# Side-chain changes in an antibody Fv against a DUF1659 protein

The target was a DUF1659 domain-containing protein from Ligilactobacillus.

Target sequence: MNHEMWEKTSIVVQSTKEDGTERKRNFNNIAQETTDEQLVNFGNLVAQLTGEDTDQLLVKVTTAMN

Starting Fv, with heavy and light chains each numbered sequentially: VH: QVQLVQSGAEVKKPGASVKVSCKASGYTFTSYLINWVRQATGQGLEWMGWILPRNGNTGYAQKFQGRVTMTRNTSISTAYMELSSLRSEDTAVYYCARDDEDSDSFPPAYWGQGTTVTVSS VL: QSVLTQPPSVSAAPGQKVTISCSGSSSKVGSFGVSWYQQLPGTAPKLLIYDDDERPSGIPDRFSGSKSGTSATLGITGLQTGDEADYYCGTFVFFPDFSIVFGGGTKLTVL

Predicted complex (target, then binder):
């Protein structure tokens, strides 16, 4: 019997600093039930909190195979 | 070296407004978030909202929406929190706090000394 | 709505270890890094731990943090009388709107 079991979700919010260099912000331990819409809204929130537009939002999901 | 110095204690009557200032030094004022947090006597910490000094963007806790205004003056590196329609329940110490430069989660890291606001009739 | 629950008080003798727990009521609580704050009597809070287990510069390594699921723990070893204070956990909450939530606080008594 094989079941994929969610272990963790993390995201990286990528933006550009005023000097043109890349910034990455890492957010670990994202709840399993977090929807794609909520993740996109989170990226927009980070942009409001920082004044740096979100260039990319990367979602990393780790699942275990049993 | 990061320092936040707040204005002095205030005594107000119910229905009045109070404006607390928070002067920053030792860092680039426009680059970091300022949070406002209050603490009633013998109580825990209560987050009120944030301001980003670079552009004046704010976000307020729902409890204070409509009563709180957060502003700043970048030329003197000073943030302000104004709370209107004061009630006795607003008696508290009010703190400003800058977020941590090494965390991606914006924790309030550098705190002002606090401003006691007493609301009494 | 997120609630962070802490024990109201803990106590231990000088030189001992104490732990303080911080638990959430939902999967949204603890989705982001947990911070810990020390508030000595009559003073502003001081950041001890950020991002679950990281120490700011100047915080001694006898203060440690960990997180498992929606529960976080502050550990203090080599307990000193000067550690007698209130300790708060905090985290930010995204849903429904951005906010910072603090636990109710734990009074540490050093006996």
């Amino acid at each position: 019997m094989n079941h994929e079991m969610w272990e963790k979700t993390s995201i990286v919010v990528q933006s550009t600093k005023e000097d043109g260099t890349e910034r990455k912000r890492n957010f670990n331990n994202i709840a399993q039930e977090t929807t794609d819409e909520q993740l996109v809204n989170f990226g927009n929130l980070v942009a409001q909190l920082t004044g740096e537009d979100t260039d990319q939002l990367l979602v990393k999901v780790t699942t275990a195979m049993n | 070296q990061v320092q936040l110095v707040q204005s002095g204690a205030e005594v107000k009557k119910p229905g009045a407004s109070v404006k607390v200032s928070c002067k920053a030094s030792g860092y680039t004022f426009t680059s970091y978030l300022i949070n406002w947090v209050r603490q009633a006597t013998g109580q825990g910490l209560e987050w009120m909202g944030w301001i980003l000094p670079r552009n004046g963007n704010t976000g307020y806790a729902q409890k204070f929406q409509g009563r709180v205004t957060m502003t700043r003056n970048t030329s003197i590196s000073t943030a302000y929190m104004e709370l209107s329609s004061l009630r006795s329940e607003d008696t508290a110490v009010y703190y400003c706090a800058r977020d941590d430069e090494d965390s991606d989660s914006f924790p309030p890291a550098y705190w002002g000394q606090g401003t006691t606001v007493t609301v009494s009739s | 709505q997120s609630v962070l629950t802490q024990p109201p008080s803990v106590s231990a003798a000088p030189g001992q270890k104490v732990t303080i727990s911080c638990s959430g009521s939902s999967s949204k609580v603890g989705s982001f890094g947990v911070s810990w704050y020390q508030q000595l009597p009559g003073t502003a809070p001081k950041l001890l731990i950020y991002d679950d287990d990281e120490r700011p510069s100047g915080i001694p390594d006898r203060f440690s943090g960990s997180k498992s699921g929606t529960s976080a723990t502050l550990g203090i070893t080599g307990l000193q009388t000067g550690d007698e204070a209130d300790y708060y956990c905090g985290t930010f909450v995204f849903f429904p709107d951005f906010s910072i939530v603090f636990g109710g606080g734990t009074k540490l008594t050093v006996l």

Every structure and effect on binding described here came from computation rather than experiment.

1. The first candidate combined heavy F to E at position 106 with light D to H at position 52. Heavy F106 had rested against target L49 and T50, while light D52 had only grazed target N29. The pair was predicted to be strongly deleterious, so the starting design remained the current lead. No reliable binding pose emerged. A charge beside a hydrophobic helix surface was a plausible cause, although the two changes were not separated.

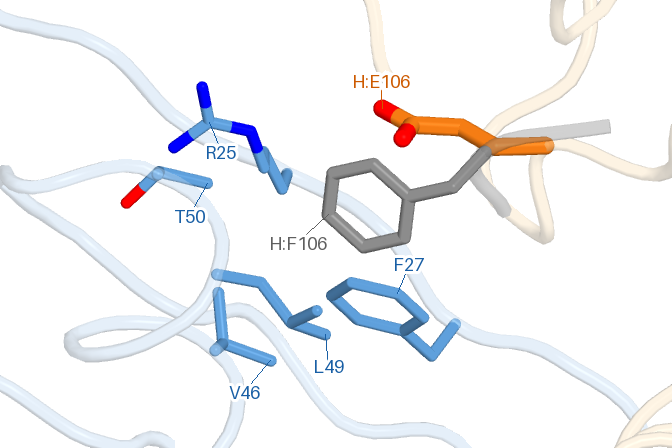
Heavy F to E at position 106, with the old side chain in gray, the new one in orange and target R25, F27, V46, L49 and T50 in blue. In every panel, a dashed line is a polar contact in that particular model; only those that persist from model to model count as bonds in the text.

2. Heavy W to P at position 50 replaced a ring that lay against target Q48 and L49. This was expected to hurt and was dropped. The complex could not be modelled with confidence. Proline offers little of tryptophan's broad surface, and it may also have distorted the backbone leading into heavy CDR2.

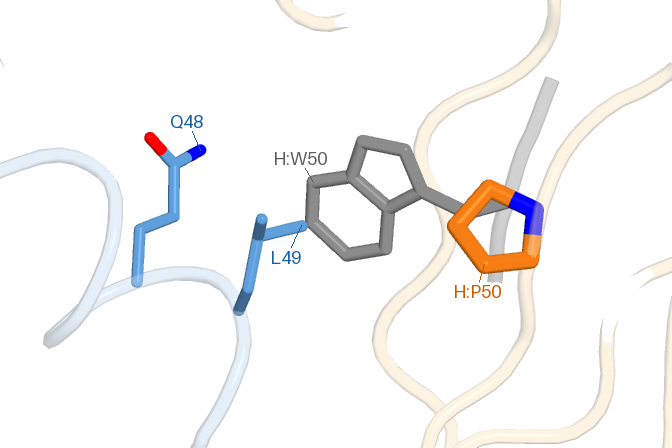
Heavy W to P at position 50, beside target Q48 and L49.

3. Light S to N at position 31 altered a residue that brushed the target loop from N28 to A31. The change was predicted to be neutral and was not kept. The asparagine formed a hydrogen bond to the backbone of target N29, which perhaps did little more than replace a bond to water.

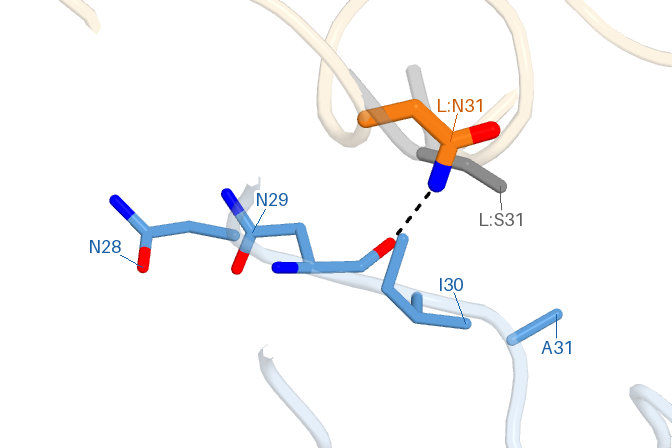
Light S to N at position 31, beside target N28, N29, I30 and A31.

4. This candidate carried heavy L to N at position 33, heavy F to L at position 106 and light S to R at position 31. Heavy L33 had touched target L49, heavy F106 had covered L49 and T50, and light S31 had skimmed the target loop around N29. The candidate was predicted to bind far more weakly and was set aside. It had no dependable pose. Thinning the hydrophobic cover of target L49 from two sides could explain that, though the arginine may have contributed.

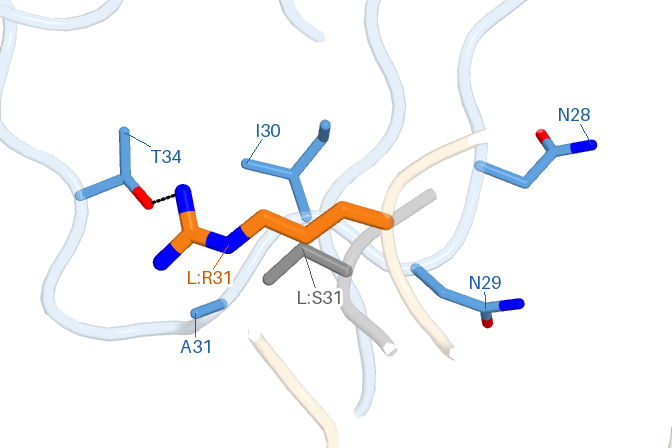
Light S to R at position 31, with target N28, N29, I30, A31 and T34.

5. Light G to F at position 30 put a large side chain where glycine had made only glancing contact with target N29. It was predicted to be beneficial, and this candidate became the current lead. The backbone of light F30 hydrogen-bonded to target N29. Elsewhere, light K28 gained contact with target A31 and a salt bridge to E33, and heavy D104 gained a salt bridge to target R23. Since the ring itself made no steady contact, the benefit may have come from replacing a flexible glycine and settling light CDR1 differently.

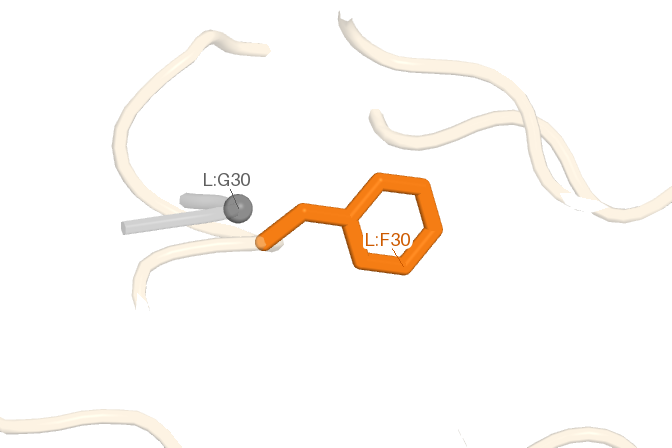
Light G to F at position 30, with no target residue near enough to draw.

6. Light D to G at position 97 removed a CDR3 side chain that had no lasting contact with the target. The predicted effect was neutral, and the current lead stood. Glycine made no lasting contact either, suggesting that the aspartate was dispensable here.

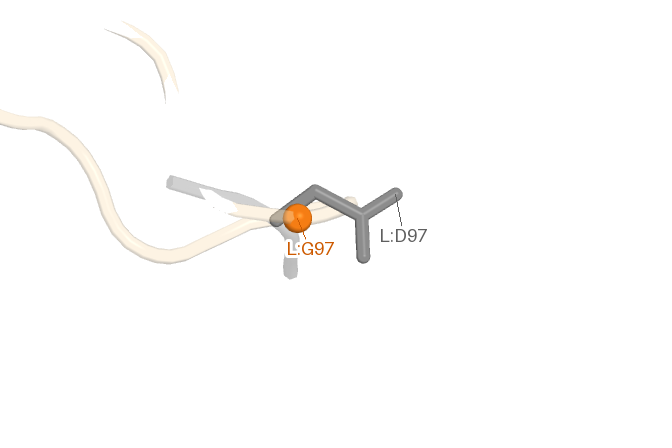
Light D to G at position 97, with no target residue in drawing range.

7. Heavy L to Y at position 33 came with heavy D to Q at position 102. The leucine had sat against target L49, and the aspartate had just reached target R23. Together they were expected to hurt badly, and neither was kept. No trustworthy pose was found. Tyrosine may have been too bulky for the space beside target L49, but its effect could not be told apart from the loss of charge at heavy 102.

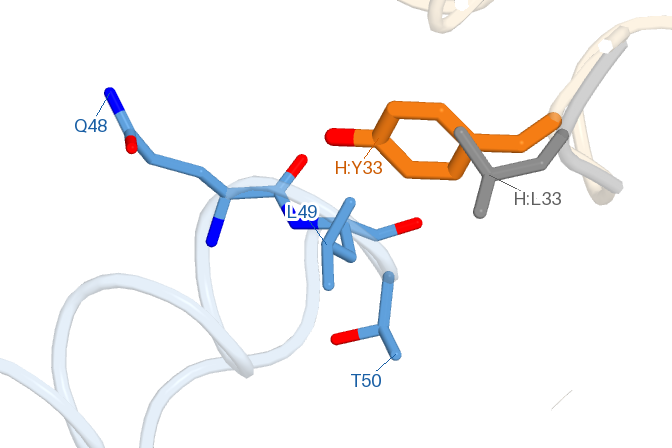
Heavy L to Y at position 33, laid onto the earlier design's pose, with target Q48, L49 and T50.

8. Next came heavy W to R at position 50 and light S to G at position 31. The tryptophan had covered target Q48 and L49, and in the current lead the serine hydrogen-bonded to the backbone of target N29. Weaker binding was predicted, so both were discarded. The arginine found no stable contact, and the glycine only grazed target N28 to I30. The salt bridges to target R23 and E33 also disappeared, as did the contact between light K28 and target A31. Either change could have loosened the fit, though the result agreed with candidate 2 in pointing to a need for the tryptophan.

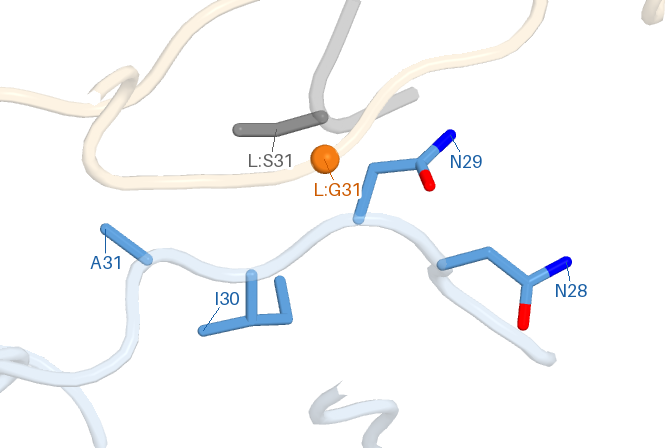
Light S to G at position 31, near target N28, N29, I30 and A31.

9. This candidate joined heavy D to E at position 99, light V to D at position 93 and light D to G at position 97. None of the old residues had touched the target consistently. The set was predicted to bind more tightly, and all three changes entered the current lead. Heavy E99 and light D93 still made no steady contact, light G97 brushed target L45, and light F94 lost its contact with target N41. These contacts did not explain the gain. The glycine alone had been neutral in candidate 6, so another change, or the combination, presumably mattered.

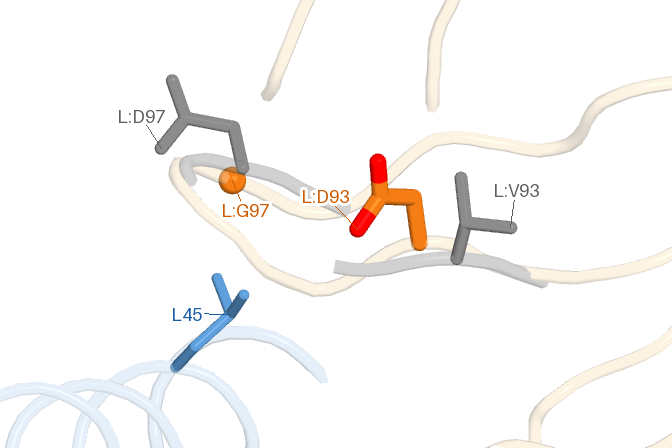
Light D to G at position 97 and light V to D at position 93, with target L45.

10. Heavy S to Y at position 103 was paired with heavy F to I at position 106. The serine's backbone had hydrogen-bonded to target R23, while the phenylalanine lay against target R25, L49 and T50. The pair was predicted to be highly deleterious and was rejected. The binder could not be placed reliably. Glutamate, leucine and isoleucine at heavy 106 had now all accompanied large losses, which suggested that hydrophobicity without the flat ring was insufficient. None of them, however, had been tested alone.

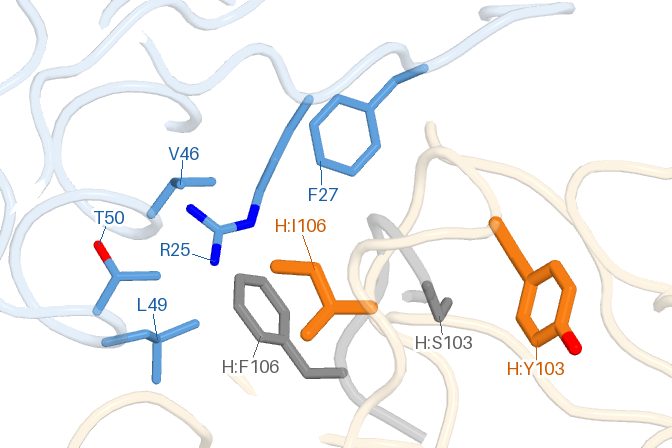
Heavy F to I at position 106 and heavy S to Y at position 103, with target R25, F27, V46, L49 and T50.

11. Light F to S at position 95 exchanged a ring that leaned on target Q38 and F42 for a small polar group. This was expected to hurt, and the phenylalanine stayed. Serine made no persistent contact, and light F32 also lost touch with target I30. Most likely, serine was too short and polar to cover this part of the target helix.

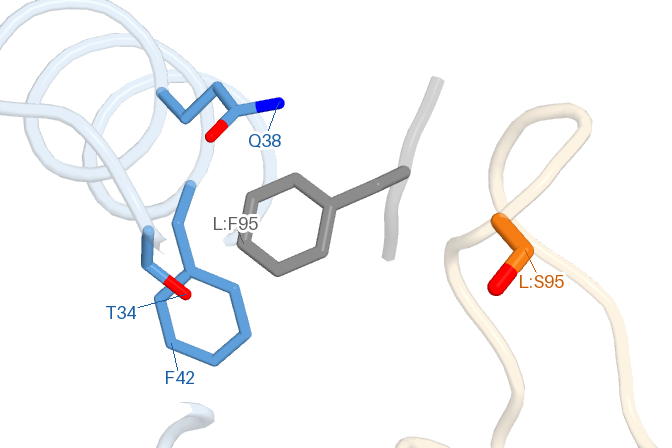
Light F to S at position 95, beside target T34, Q38 and F42.

12. Three changes came together: heavy W to L at position 50, heavy S to I at position 105 and light F to V at position 98. The tryptophan had contacted target Q48 and L49, the serine had skimmed target F27, and the phenylalanine had contacted target L45 and L49. Much weaker binding was predicted, leaving the current lead in place. Heavy L50 reached only target L49, heavy I105 settled against target F27, and light V98 still met both target leucines. Heavy S103 and D104 lost their bonds to target R23. The smaller replacements for the two rings probably buried less of the helix even while touching it, and the isoleucine may have shifted heavy CDR3.

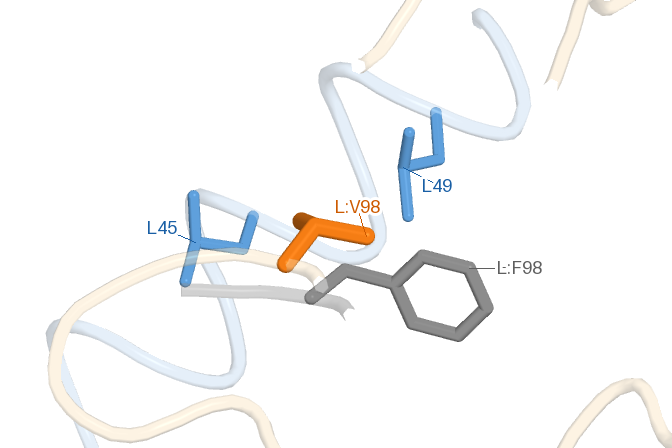
Light F to V at position 98, beside target L45 and L49.

13. Light F to Y at position 32 was tried with light F to L at position 95. The first ring had touched target F27, I30 and F42, and the second target Q38 and F42. Predicted binding was about the same, and the pair was not adopted. Light Y32 kept target I30 and F42, while light L95 kept Q38. Unless the two effects cancelled, leucine seemed to supply enough nonpolar bulk at light 95 where serine had not.

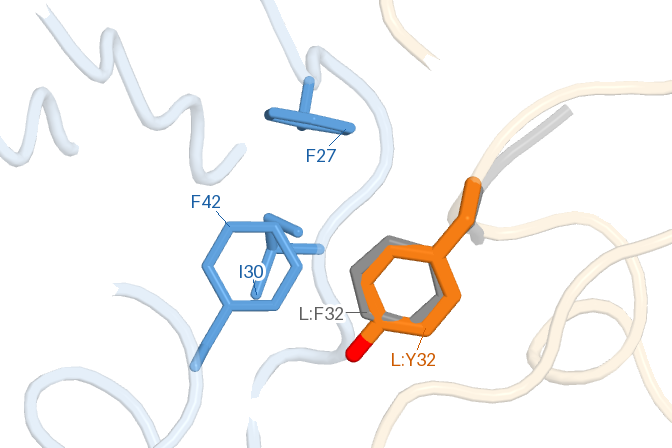
Light F to Y at position 32, with target F27, I30 and F42.

14. Light F to G at position 32 accompanied light F to M at position 92. Light F32 lay against target F27, I30 and F42, whereas light F92, which had touched target F27 and F42 at the start, no longer made steady contact. The combination was expected to help and became the current lead. Neither new residue held a contact, but light F94 now reached target F27, light F95 reached target I30, and light framework K67 hydrogen-bonded to target N29. Lost were the hydrogen bonds from heavy S103 to target R23 and from light S31 to target N29, along with the salt bridge from light K28 to target E33. Removing bulk may have let the light CDR3 rings take over the hydrophobic patch, though neither change could be credited alone.

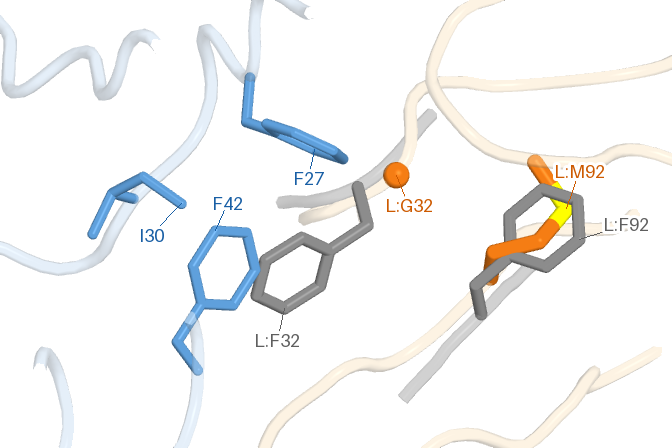
Light F to G at position 32 and light F to M at position 92, with target F27, I30 and F42.

15. Light V to P at position 29 changed a CDR1 residue with no regular target contact. It was predicted to be neutral and was left out. Proline likewise stayed off the target. Heavy R54 gained packing and a hydrogen bond at the backbone of target G51, apparently without net benefit.

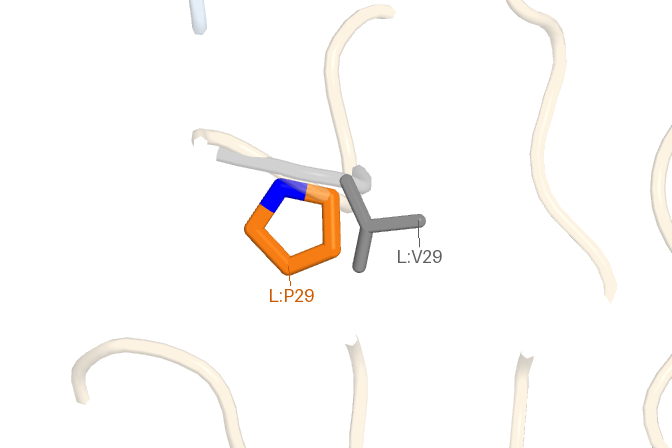
Light V to P at position 29, with no target residue close enough to show.

Candidate 14 was the best design overall, carrying heavy E99 and light F30, G32, M92, D93 and G97. It was predicted to bind far more tightly than the starting Fv, and its interface was modelled with confidence.

Final sequence: VH: QVQLVQSGAEVKKPGASVKVSCKASGYTFTSYLINWVRQATGQGLEWMGWILPRNGNTGYAQKFQGRVTMTRNTSISTAYMELSSLRSEDTAVYYCAREDEDSDSFPPAYWGQGTTVTVSS VL: QSVLTQPPSVSAAPGQKVTISCSGSSSKVFSGGVSWYQQLPGTAPKLLIYDDDERPSGIPDRFSGSKSGTSATLGITGLQTGDEADYYCGTMDFFPGFSIVFGGGTKLTVL

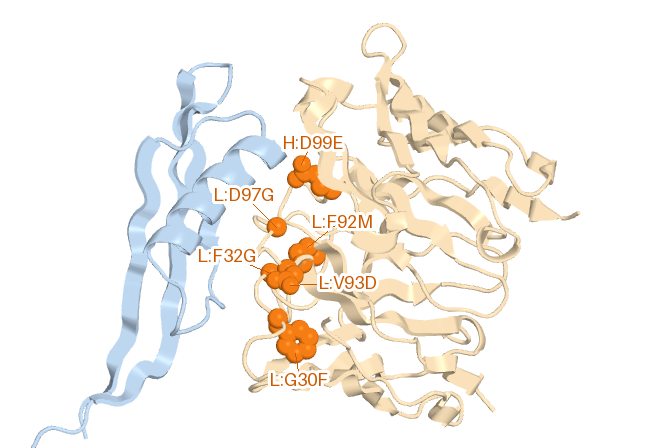
The whole final complex, with the target in pale blue, the binder in pale orange and side chains that differ from the start as orange spheres.

The predictions favored broad hydrophobic cover of the target's helical surface from Q38 to T50. Heavy L33, W50, L52 and F106 and light F94 and F98 all converged on target L49. The clearest case for a large aromatic was heavy 50, while the support for phenylalanine at heavy 106 and light 98, and for leucine at heavy 33, came from combined changes. Light F94 and F95 between them covered target F27, I30 and F42, and light 95 appeared to need a sizeable nonpolar side chain.

Around that core, the favored design used polar contacts: heavy R54 with target E18, heavy N57 and D104 with the backbones of target Q48 and N26 respectively, and light K67 and the light F30 backbone with target N29. The predictions also preferred phenylalanine over glycine at light 30, glycine at light 32 together with methionine at light 92, and heavy E99 with light D93 and G97 as a set. They argued against shrinking the rings around target L49 or putting polar or charged groups into that core, and an extra hydrogen bond at the rim was not by itself enough to improve predicted binding.